Reading a nanobody interface on a GLPGLI family protein

A lone tryptophan stands out among the leucines, prolines and tyrosines of the site before us. It lies in a loop of our target, a GLPGLI family protein from Chryseobacterium, and the binder is a nanobody. Every structure we discuss, and every gain, loss or draw, is computed rather than measured.

The target sequence: MMKNFLPRLISFVVIFFLSNQVYSQNLMFVYDYTYKPDSLSENSEKEPMFLWINNKQSTFASYERLTTDSLYVHDKNTDFTKGKIFWKINKSLSSGEITETQYSYPVMYSFPDDIKLSWELINETKTSFGYTLYKAKTRFRGRIWEAWYCPKIPISDGPFKFKGLPGIIFEISDTRNAHSFSLIKLYKTNLDVSGLKSSLFIDKQQRISKKEYLKLKKIELDDPARGFKADVYSGKIVLKDRDPNEIIRGIEKKALEDRKKNNNPIELNQH

The starting nanobody: DVQLVESGGGLVQPGGSLRLSCAASESISSINFLAWYRQGPGEQRELVAVISNSGSTQYADSVKGRFTISRDNAKNMVYLLMSNLRPEDTAVYYCNRGGLLPWGQGTQVTVSS

Predicted starting complex, target first:
């Protein structure tokens, strides 16, 4: 029972949005993220994601990893690694600056992402959880995204890199149904998410430009065994009974198989 | 921080018109949206109209067809043209970015019966 130390999620704390104080509250939004890793398959994956807002800053990352790490950091329980999403997005809500953090073996890289979203506001509404939601659309990095936002919660933020609407985004999905985020929980918290000791919040991050990150990613794609080769050459890994070329071929085969099944990222056209 | 200053309010008869202005201290061309809000006596502040950086607009149902929001990026201005005003439109009107900026003093609109 990973949730015994966290506030009960449901039901709420009804959050009253009293004028000028909304961005100073310590708020947690939890989204159900559904995605299709392989565009040729109907199989989908799900992972709960959190959007943590405090002092006009936000963090978007895996909720499953957050709850596991925060509950059992001191107990050293190996079940802490159940979440599959290792990247995170940090936003300054006042300046609009975005920092993306990605894991690329063996390093966590952080880099700025200069984004300008141009929203088309659409005069269409619906009701969800007693709130009136308003529709907006944007084209972003190879996909068309449709969002439903709530002006009664006057926080200009949302899942992933989506922001810039006059209320919190309750729902956003691409028009090909490859990626979908739906708000499922909202509560106030006393947690300081930035201070948690987990793989998502390691202080030792290498900061680089986005251009440099994309170069490193291409090198990794072109030679997936590169890190293993370097470790064997330097003596960091010593093989007794195995041919290193056999292991290299295995790494290359697995990378090819993984690419066949993971071809449908949130952001297209990054090269 | 960008400062927003509202003006153009006043006393008007039912059926009358007013144009509210919102002057920005900095360029607004990069701001993703700007909006007008209003707060009536004893009420919470509510969204009235939104204009995005692409020029698309949305309106609260209570003002649709009567109010028009526009922006002039060269002048750093956002406008609210209010037509066919009704007593229930009486409020202090504010412009903002969904609460991301300090709220100004607003501009009072009073529609006398």
């Amino acid at each position: 029972m990973m949730k015994n130390f966290l506030p009960r999620l449901i039901s709420f704390v009804v959050i009253f949005f009293l004028s000028n104080q909304v961005y100073s509250q310590n708020l947690m939004f939890v989204y159900d993220y559904t995605y299709k890793p392989d565009s040729l398959s109907e199989n989908s994956e799900k992972e709960p994601m959190f959007l943590w807002i405090n002092n006009k800053q936000s963090t978007f990352a895996s909720y499953e990893r957050l709850t596991t790490d925060s509950l059992y950091v001191h107990d050293k329980n190996t079940d802490f690694t159940k979440g599959k999403i290792f990247w995170k997005i940090n936003k300054s809500l006042s300046s609009g600056e975005i920092t993306e953090t990605q894991y690329s073996y063996p390093v966590m890289y952080s880099f700025p992402d200069d984004i300008k979203l141009s929203w088309e506001l659409i005069n269409e509404t619906k009701t969800s959880f007693g709130y009136t939601l308003y529709k907006a659309k944007t084209r972003f990095r190879g996909r068309i995204w449709e969002a439903w936002y709530c002006p009664k919660i006057p926080i200009s933020d949302g899942p992933f890199k989506f922001k810039g609407l006059p209320g919190i985004i309750f729902e956003i999905s691409d028009t090909r149904n490859a990626h979908s985020f739906s708000l499922i929980k909202l509560y106030k918290t006393n947690l300081d998410v930035s201070g948690l000791k987990s793989s998502l919040f390691i202080d030792k991050q290498q900061r680089i430009s986005k251009k440099e990150y994309l170069k490193l990613k291409k090198i990794e794609l072109d030679d997936p065994a590169r890190g293993f080769k370097a470790d064997v050459y330097s003596g960091k890994i010593v093989l007794k009974d195995r041919d290193p070329n056999e292991i290299i071929r295995g790494i290359e085969k697995k990378a090819l198989e993984d690419r066949k099944k993971n071809n449908n990222p949130i952001e297209l056209n990054q090269h | 921080d960008v400062q927003l200053v509202e003006s153009g309010g006043g006393l008007v008869q039912p059926g009358g018109s007013l144009r509210l202005s919102c002057a920005a201290s900095e360029s607004i061309s990069s701001i993703n949206f700007l909006a007008w809000y209003r707060q009536g006596p004893g009420e919470q502040r509510e969204l009235v109209a939104v204009i995005s950086n692409s020029g698309s607009t949305q309106y609260a149902d209570s003002v649709k067809g009567r109010f028009t929001i526009s922006r002039d990026n060269a002048k750093n201005m956002v406008y609210l043209l209010m037509s066919n005003l009704r007593p229930e439109d009486t409020a202090v009107y504010y412009c903002n970015r969904g609460g991301l900026l300090p709220w100004g003093q607003g501009t009072q609109v009073t529609v006398s019966s």

Residues are numbered sequentially along each chain, with no antibody numbering scheme. Each round makes one substitution in the current lead, meaning the best design so far, and is judged against it. We begin with the starting nanobody in that role.

Would S56W, in the binder's CDR2 loop, tighten or loosen the grip on the target?

Prediction: Loosen it, by a wide margin. The binder's Ser56 rests against the target's Leu121 and hydrogen-bonds to its backbone. With tryptophan there, the nanobody can no longer be placed reliably on the target. A serine this close to the target's main chain probably leaves little room for a double ring, though the missing hydroxyl could matter as much as the bulk.

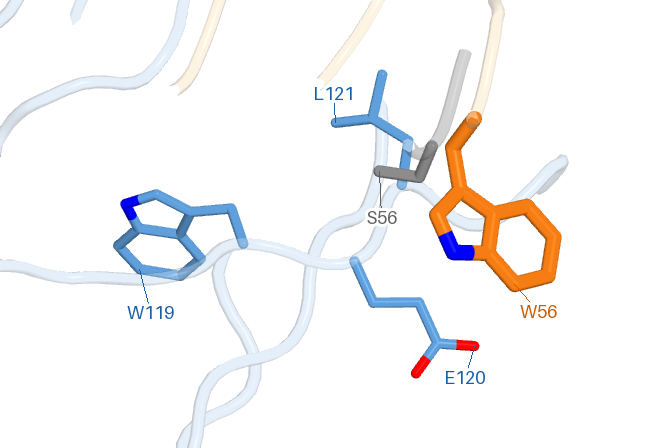
S56W beside target residues Trp119, Glu120 and Leu121, with the old side chain in gray, the new one in orange and the target's residues in blue. In every panel, a dashed line is a polar contact in that particular model; the description keeps to bonds found in a majority of the models.

If S54T were made, nearby in CDR2, would binding suffer?

Prediction: No, it would hold about steady. The binder's Ser54 hydrogen-bonds to the backbone of the target's tryptophan, Trp119, whereas threonine only grazes that residue. The binder's Ser56 also stops packing against target Leu121. Neither contact seems essential, but nothing is gained, so Ser54 stays.

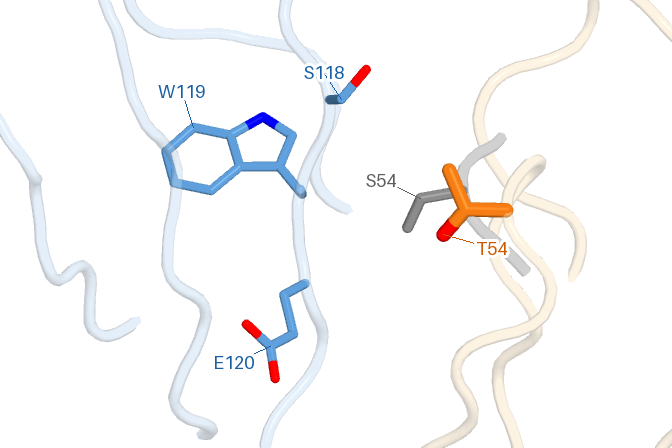
S54T with target residues Ser118, Trp119 and Glu120.

Back at position 56, is S56A an improvement on the current lead?

Prediction: No, a long step backward. In place of the serine's hold on target Leu121, we again have no dependable model of the complex. Alanine is smaller than serine, so crowding cannot explain both results here. What alanine and tryptophan share is the lack of a hydroxyl, which suggests that the hydrogen bond to the target's backbone is what counts.

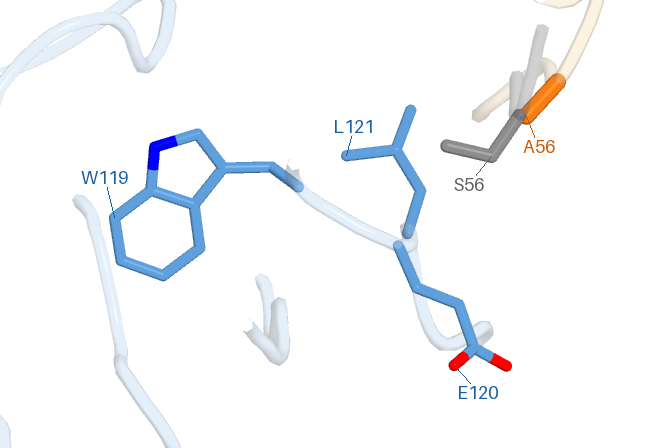
S56A with target residues Trp119, Glu120 and Leu121.

Suppose we introduce S54Y in the same loop. What happens to binding?

Prediction: Binding decreases. Serine reaches the backbone of target Trp119, but the tyrosine variant settles into no convincing arrangement, so we have no new contacts to inspect. Since threonine gives up that hydrogen bond at no clear cost, the size of the ring is the likelier trouble. The starting nanobody remains the current lead.

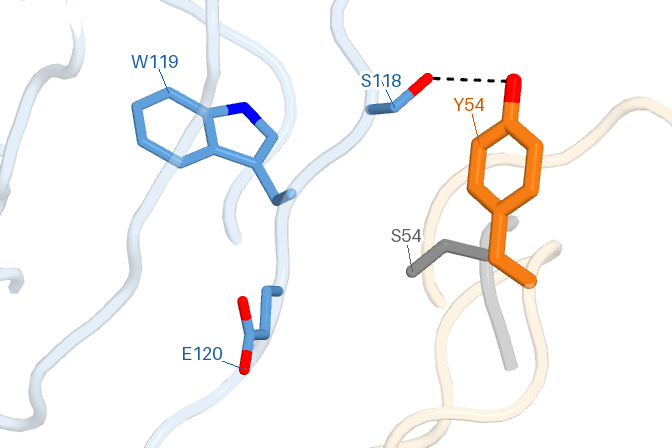
S54Y near the target's Ser118, Trp119 and Glu120.

Does F33N, in CDR1, bring about stronger binding than the current lead has?

Prediction: Yes, stronger binding results. The binder's Phe33 lies against the target's Ser156, Gly164, Leu165 and Pro166. Of these, asparagine touches only Gly164, but it hydrogen-bonds to that residue's backbone, and the nanobody shifts on the target. The binder's Asn32 trades its hydrogen bond to the backbone of target Gly164 for one to that of Leu117. Binder residues Tyr37 and Arg97 gain bonds to the target backbone at Pro166 and Ser94 respectively, while the binder's Leu100 leaves target Tyr23.

Removing the ring may let the whole interface settle more comfortably, so the gain need not come from asparagine's own bond. F33N is carried forward.

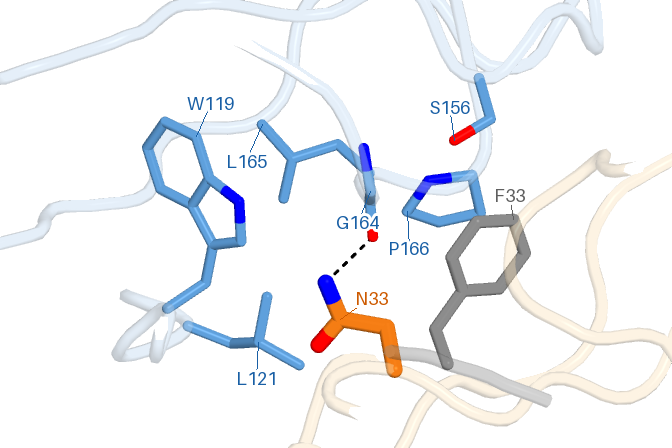
F33N among target residues Trp119, Leu121, Ser156, Gly164, Leu165 and Pro166.

Turning to CDR3, would L100R tighten the grip or loosen it?

Prediction: Loosen it. The binder's Leu100 sits against the target's Leu93 and Ser156. Arginine instead touches target Ser94 and hydrogen-bonds to the backbone of Ser95, bringing its positive charge near the target's Lys163. Elsewhere, the backbone of binder Gly98 gains a bond to target Ser156, and binder Arg97 loses its bond to target Ser94. Repulsion and that lost bond plausibly outweigh the new contacts, and leucine stays.

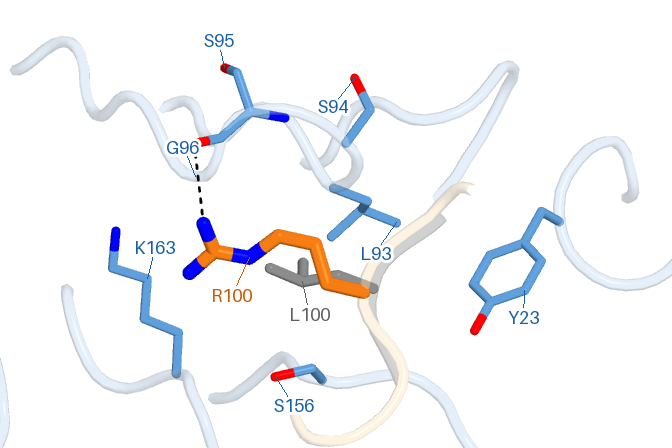
L100R with nearby target residues, including Leu93, Ser94, Ser95, Ser156 and Lys163.

If G98A were made, also in CDR3, would binding to the target suffer?

Prediction: No, binding would actually improve. The binder's Gly98 only brushes the target's Ser156 and the stretch from Leu165 to Gly167. Alanine packs against target Leu165 and Pro166, and its backbone hydrogen-bonds to Ser156. Its methyl group appears to fill a small nonpolar gap, and it may also steady the loop, since alanine is less flexible than glycine. G98A joins F33N in the current lead.

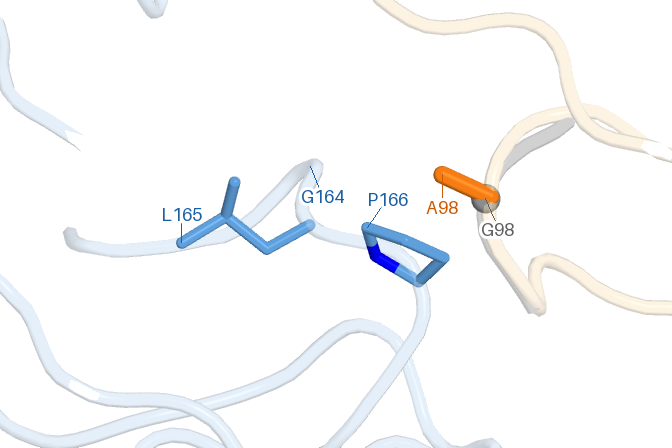
G98A beside the target's Gly164, Leu165 and Pro166.

At that same position, can you tell me whether A98Q improves on the current lead?

Prediction: No, it is a large step backward. Alanine fits against the target's Leu165 and Pro166, while glutamine leaves the nanobody without a trustworthy docked position. A reasonable inference is that a long side chain ending in a polar amide is ill suited to a tight, nonpolar space.

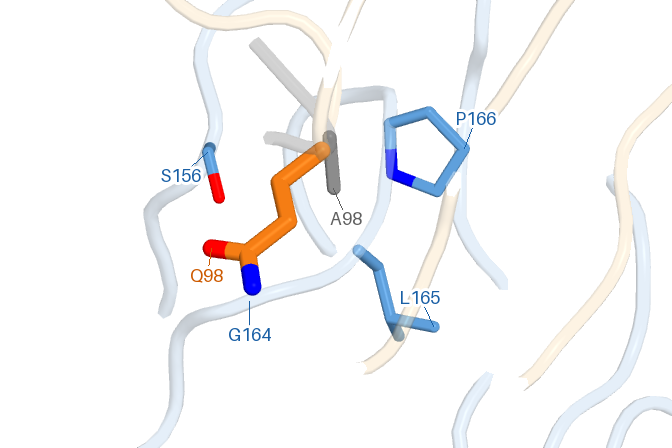
A98Q with target residues Ser156, Gly164, Leu165 and Pro166.

Say we introduce G99L, one step along CDR3. What happens to binding?

Prediction: Binding decreases. Glycine and leucine both hydrogen-bond through their backbone to the target's Tyr23, so the added side chain earns no new contact. Meanwhile a main-chain hydrogen bond between binder Leu101 and target Leu93 disappears. Glycine may permit a loop shape that leucine strains, and the current lead keeps it.

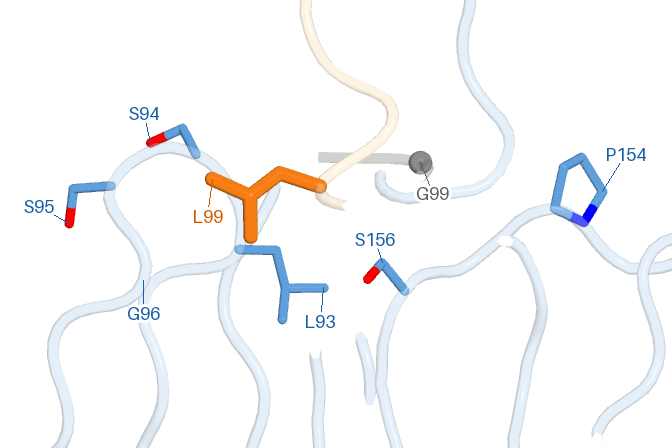
G99L near target residues Leu93 to Gly96, Pro154 and Ser156.

Returning to CDR1, does N33I give stronger binding than the current lead?

Prediction: Yes, binding strengthens. The binder's Asn33 offers a hydrogen bond to the backbone of target Gly164. Isoleucine gives that up and nestles against the target's Trp119, Leu121 and Pro166, a nonpolar cluster well matched to a branched hydrocarbon. Next door, binder Asn32 gains a hydrogen bond to the backbone of Trp119, although binder Leu101 loses its main-chain bond with target Leu93. Compact hydrophobic packing seems worth more here than the polar contact it replaces. The current lead now carries Ile33 and Ala98.

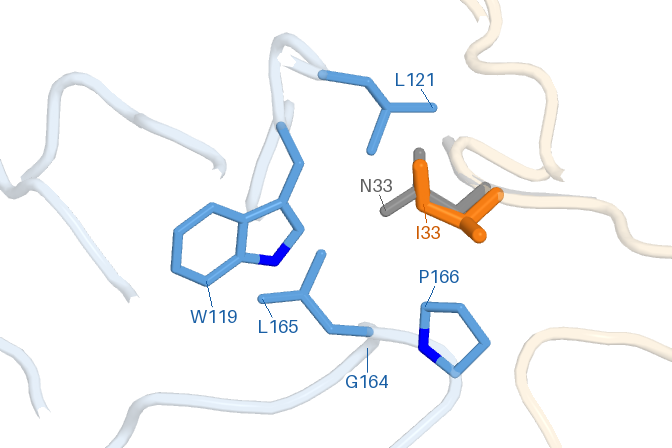
N33I among the target's Trp119, Leu121, Gly164, Leu165 and Pro166.

Would Q58E, in CDR2, tighten or loosen the hold on the target?

Prediction: Loosen it severely. The binder's Gln58 packs against the target's Leu121, Tyr134 and Tyr149, and hydrogen-bonds to Tyr149 and to the backbones of Ile122 and Lys135. Glutamate keeps only the Tyr134 contact and bonds to target Asn123 instead. New hydrogen bonds from binder Tyr37 to the backbone of target Pro166, and from the backbone of binder Thr57 to Asn123, do not make up the difference.

The two side chains have almost the same shape, but glutamine's amide can donate hydrogen bonds as well as accept them, while charged glutamate can only accept. That difference probably undoes the network.

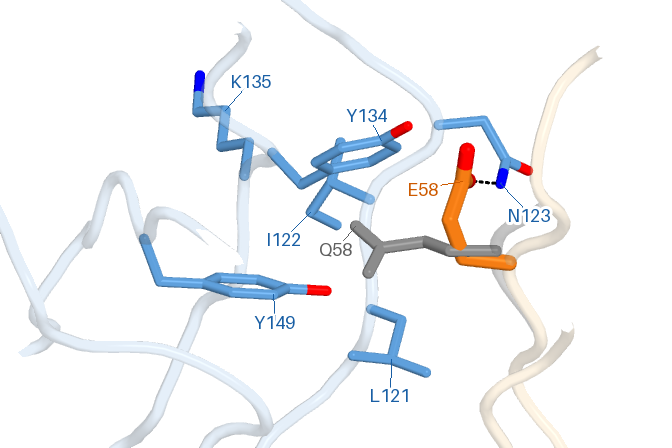
Q58E with target residues Leu121, Ile122, Asn123, Tyr134, Lys135 and Tyr149.

If N32D were made in CDR1, would binding suffer?

Prediction: No, it would stay roughly level. Like asparagine, aspartate leans on the target's Ser118 and hydrogen-bonds to the backbone of Trp119. Here too an amide becomes an acid, but this contact can apparently be made by either. With no clear advantage to the change, Asn32 remains.

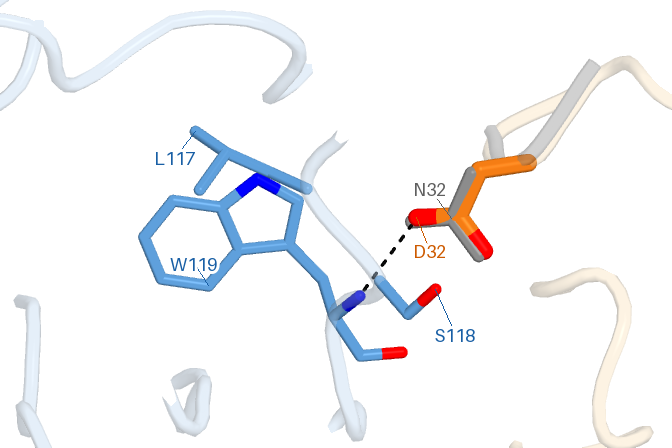
N32D beside the target's Leu117, Ser118 and Trp119.

Is the Q58F variant, back in CDR2, an improvement on the current lead?

Prediction: No, a major step backward. Phenylalanine touches the target's Tyr134 but loses glutamine's other packing partners and all of its hydrogen bonds. The binder's Ser52 also comes away from target Leu121. A ring might look like good company for the target's tyrosines, yet both substitutions at this position point to a need for the amide.

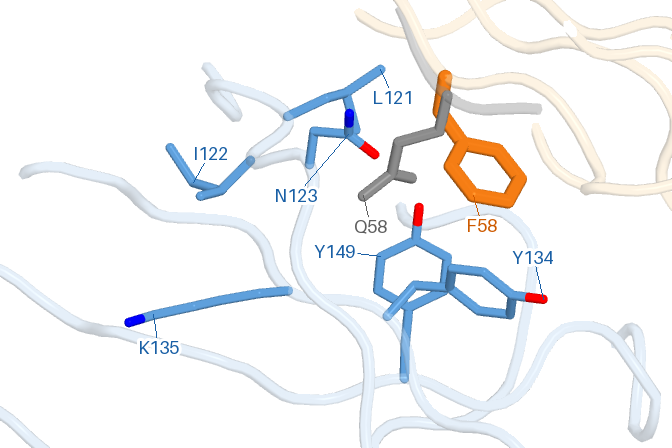
Q58F among target residues Leu121 to Asn123, Tyr134, Lys135 and Tyr149.

Imagine introducing L100A in CDR3. What becomes of binding?

Prediction: Binding more or less stays put. In the current lead, Leu100 rests on the target's Ser156, and alanine makes no lasting contact with the target at all. The leucine's packing therefore seems to contribute little, which suggests that arginine's earlier penalty comes from what it adds, such as its charge. The current lead is unchanged.

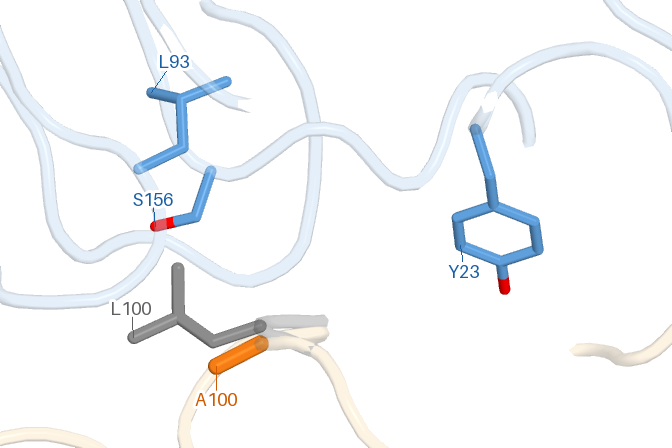
L100A with the target's Tyr23, Leu93 and Ser156.

Does L101F, at the next CDR3 position, bring about stronger binding?

Prediction: No, binding about matches that of the current lead. The binder's Leu101 lies against the target's Tyr23 and Lys56. Phenylalanine keeps Lys56, exchanges Tyr23 for target Leu93, and restores the main-chain hydrogen bond with that leucine. It looks like an even trade, and the substitution is not carried forward.

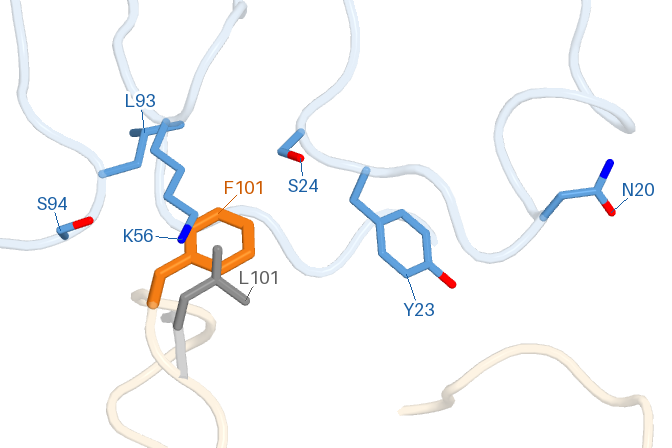
L101F with surrounding target residues, including Tyr23, Lys56 and Leu93.

Staying in CDR3, would A98Y tighten or loosen the grip?

Prediction: Loosen it. Tyrosine touches the target's Gly164 but forfeits alanine's packing against Leu165 and Pro166, along with the backbone hydrogen bond to Ser156. As with glutamine, the side chain seems too large for the space a methyl group fills. The contacts do not tell us why the bigger tyrosine costs less than glutamine.

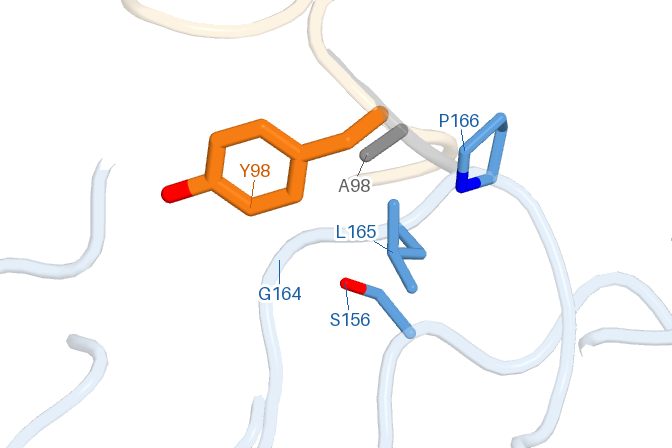
A98Y near target residues Ser156, Gly164, Leu165 and Pro166.

If I33F were made, returning CDR1 to its starting sequence, would binding suffer?

Prediction: Yes, it would suffer badly. Phenylalanine keeps isoleucine's partners on the target, Trp119, Leu121 and Pro166, and adds Gly164 and Leu165. But the binder's Asn32 loses both its packing against target Ser118 and its bond to the Trp119 backbone, and the binder's framework residue Leu47 parts from target Pro166. The ring may prop the surfaces apart, touching more itself while its neighbors touch less. That would also explain why asparagine outperforms it earlier.

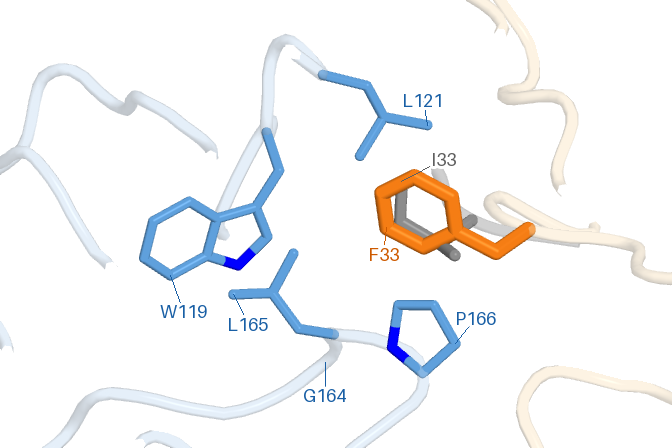
I33F with the target's Trp119, Leu121, Gly164, Leu165 and Pro166.

The best design overall therefore carries F33I, reached by way of asparagine, and G98A. It is predicted to bind far better than the starting nanobody, and its interface is modelled with confidence.

Its sequence: DVQLVESGGGLVQPGGSLRLSCAASESISSINILAWYRQGPGEQRELVAVISNSGSTQYADSVKGRFTISRDNAKNMVYLLMSNLRPEDTAVYYCNRAGLLPWGQGTQVTVSS

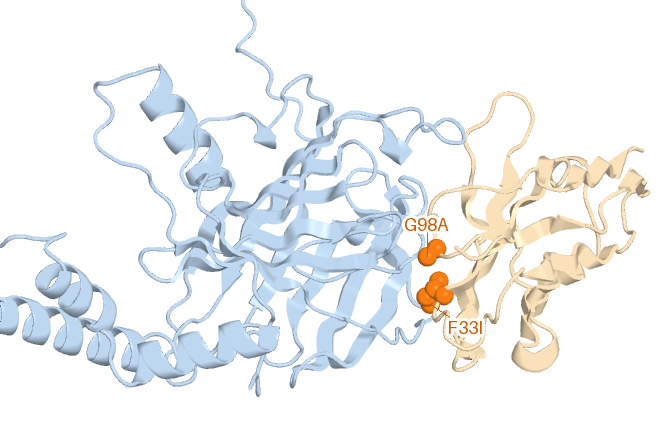
The whole final complex, with the target in pale blue, the binder in pale orange and the changed side chains, Ile33 and Ala98, as orange spheres.

What, then, does this target want from a binder? The predictions favor closely fitted nonpolar side chains alongside hydrogen bonds to the target's backbone. At binder position 33 they favor a compact, branched isoleucine against the target's Trp119, Leu121 and Pro166, and at 98 just the methyl of alanine against Leu165 and Pro166. In CDR2 they favor the small hydroxyl side chain of Ser56, bonded to the backbone of target Leu121, and the neutral amide of Gln58, bonded to the target's Ile122, Lys135 and Tyr149. The binder's Leu47, Val50 and Ser52 add packing, and its Glu46 forms a salt bridge with target Lys152, though no round tests these directly.

There is some latitude at the binder's other positions, where aspartate at 32, threonine at 54, alanine at 100 and phenylalanine at 101 each leave predicted binding about the same. The predictions argue against replacing Ser56 or Gln58, against aromatic rings at 33 or 54, against large side chains at 98 or 99, and against a positive charge at 100, near the target's Lys163.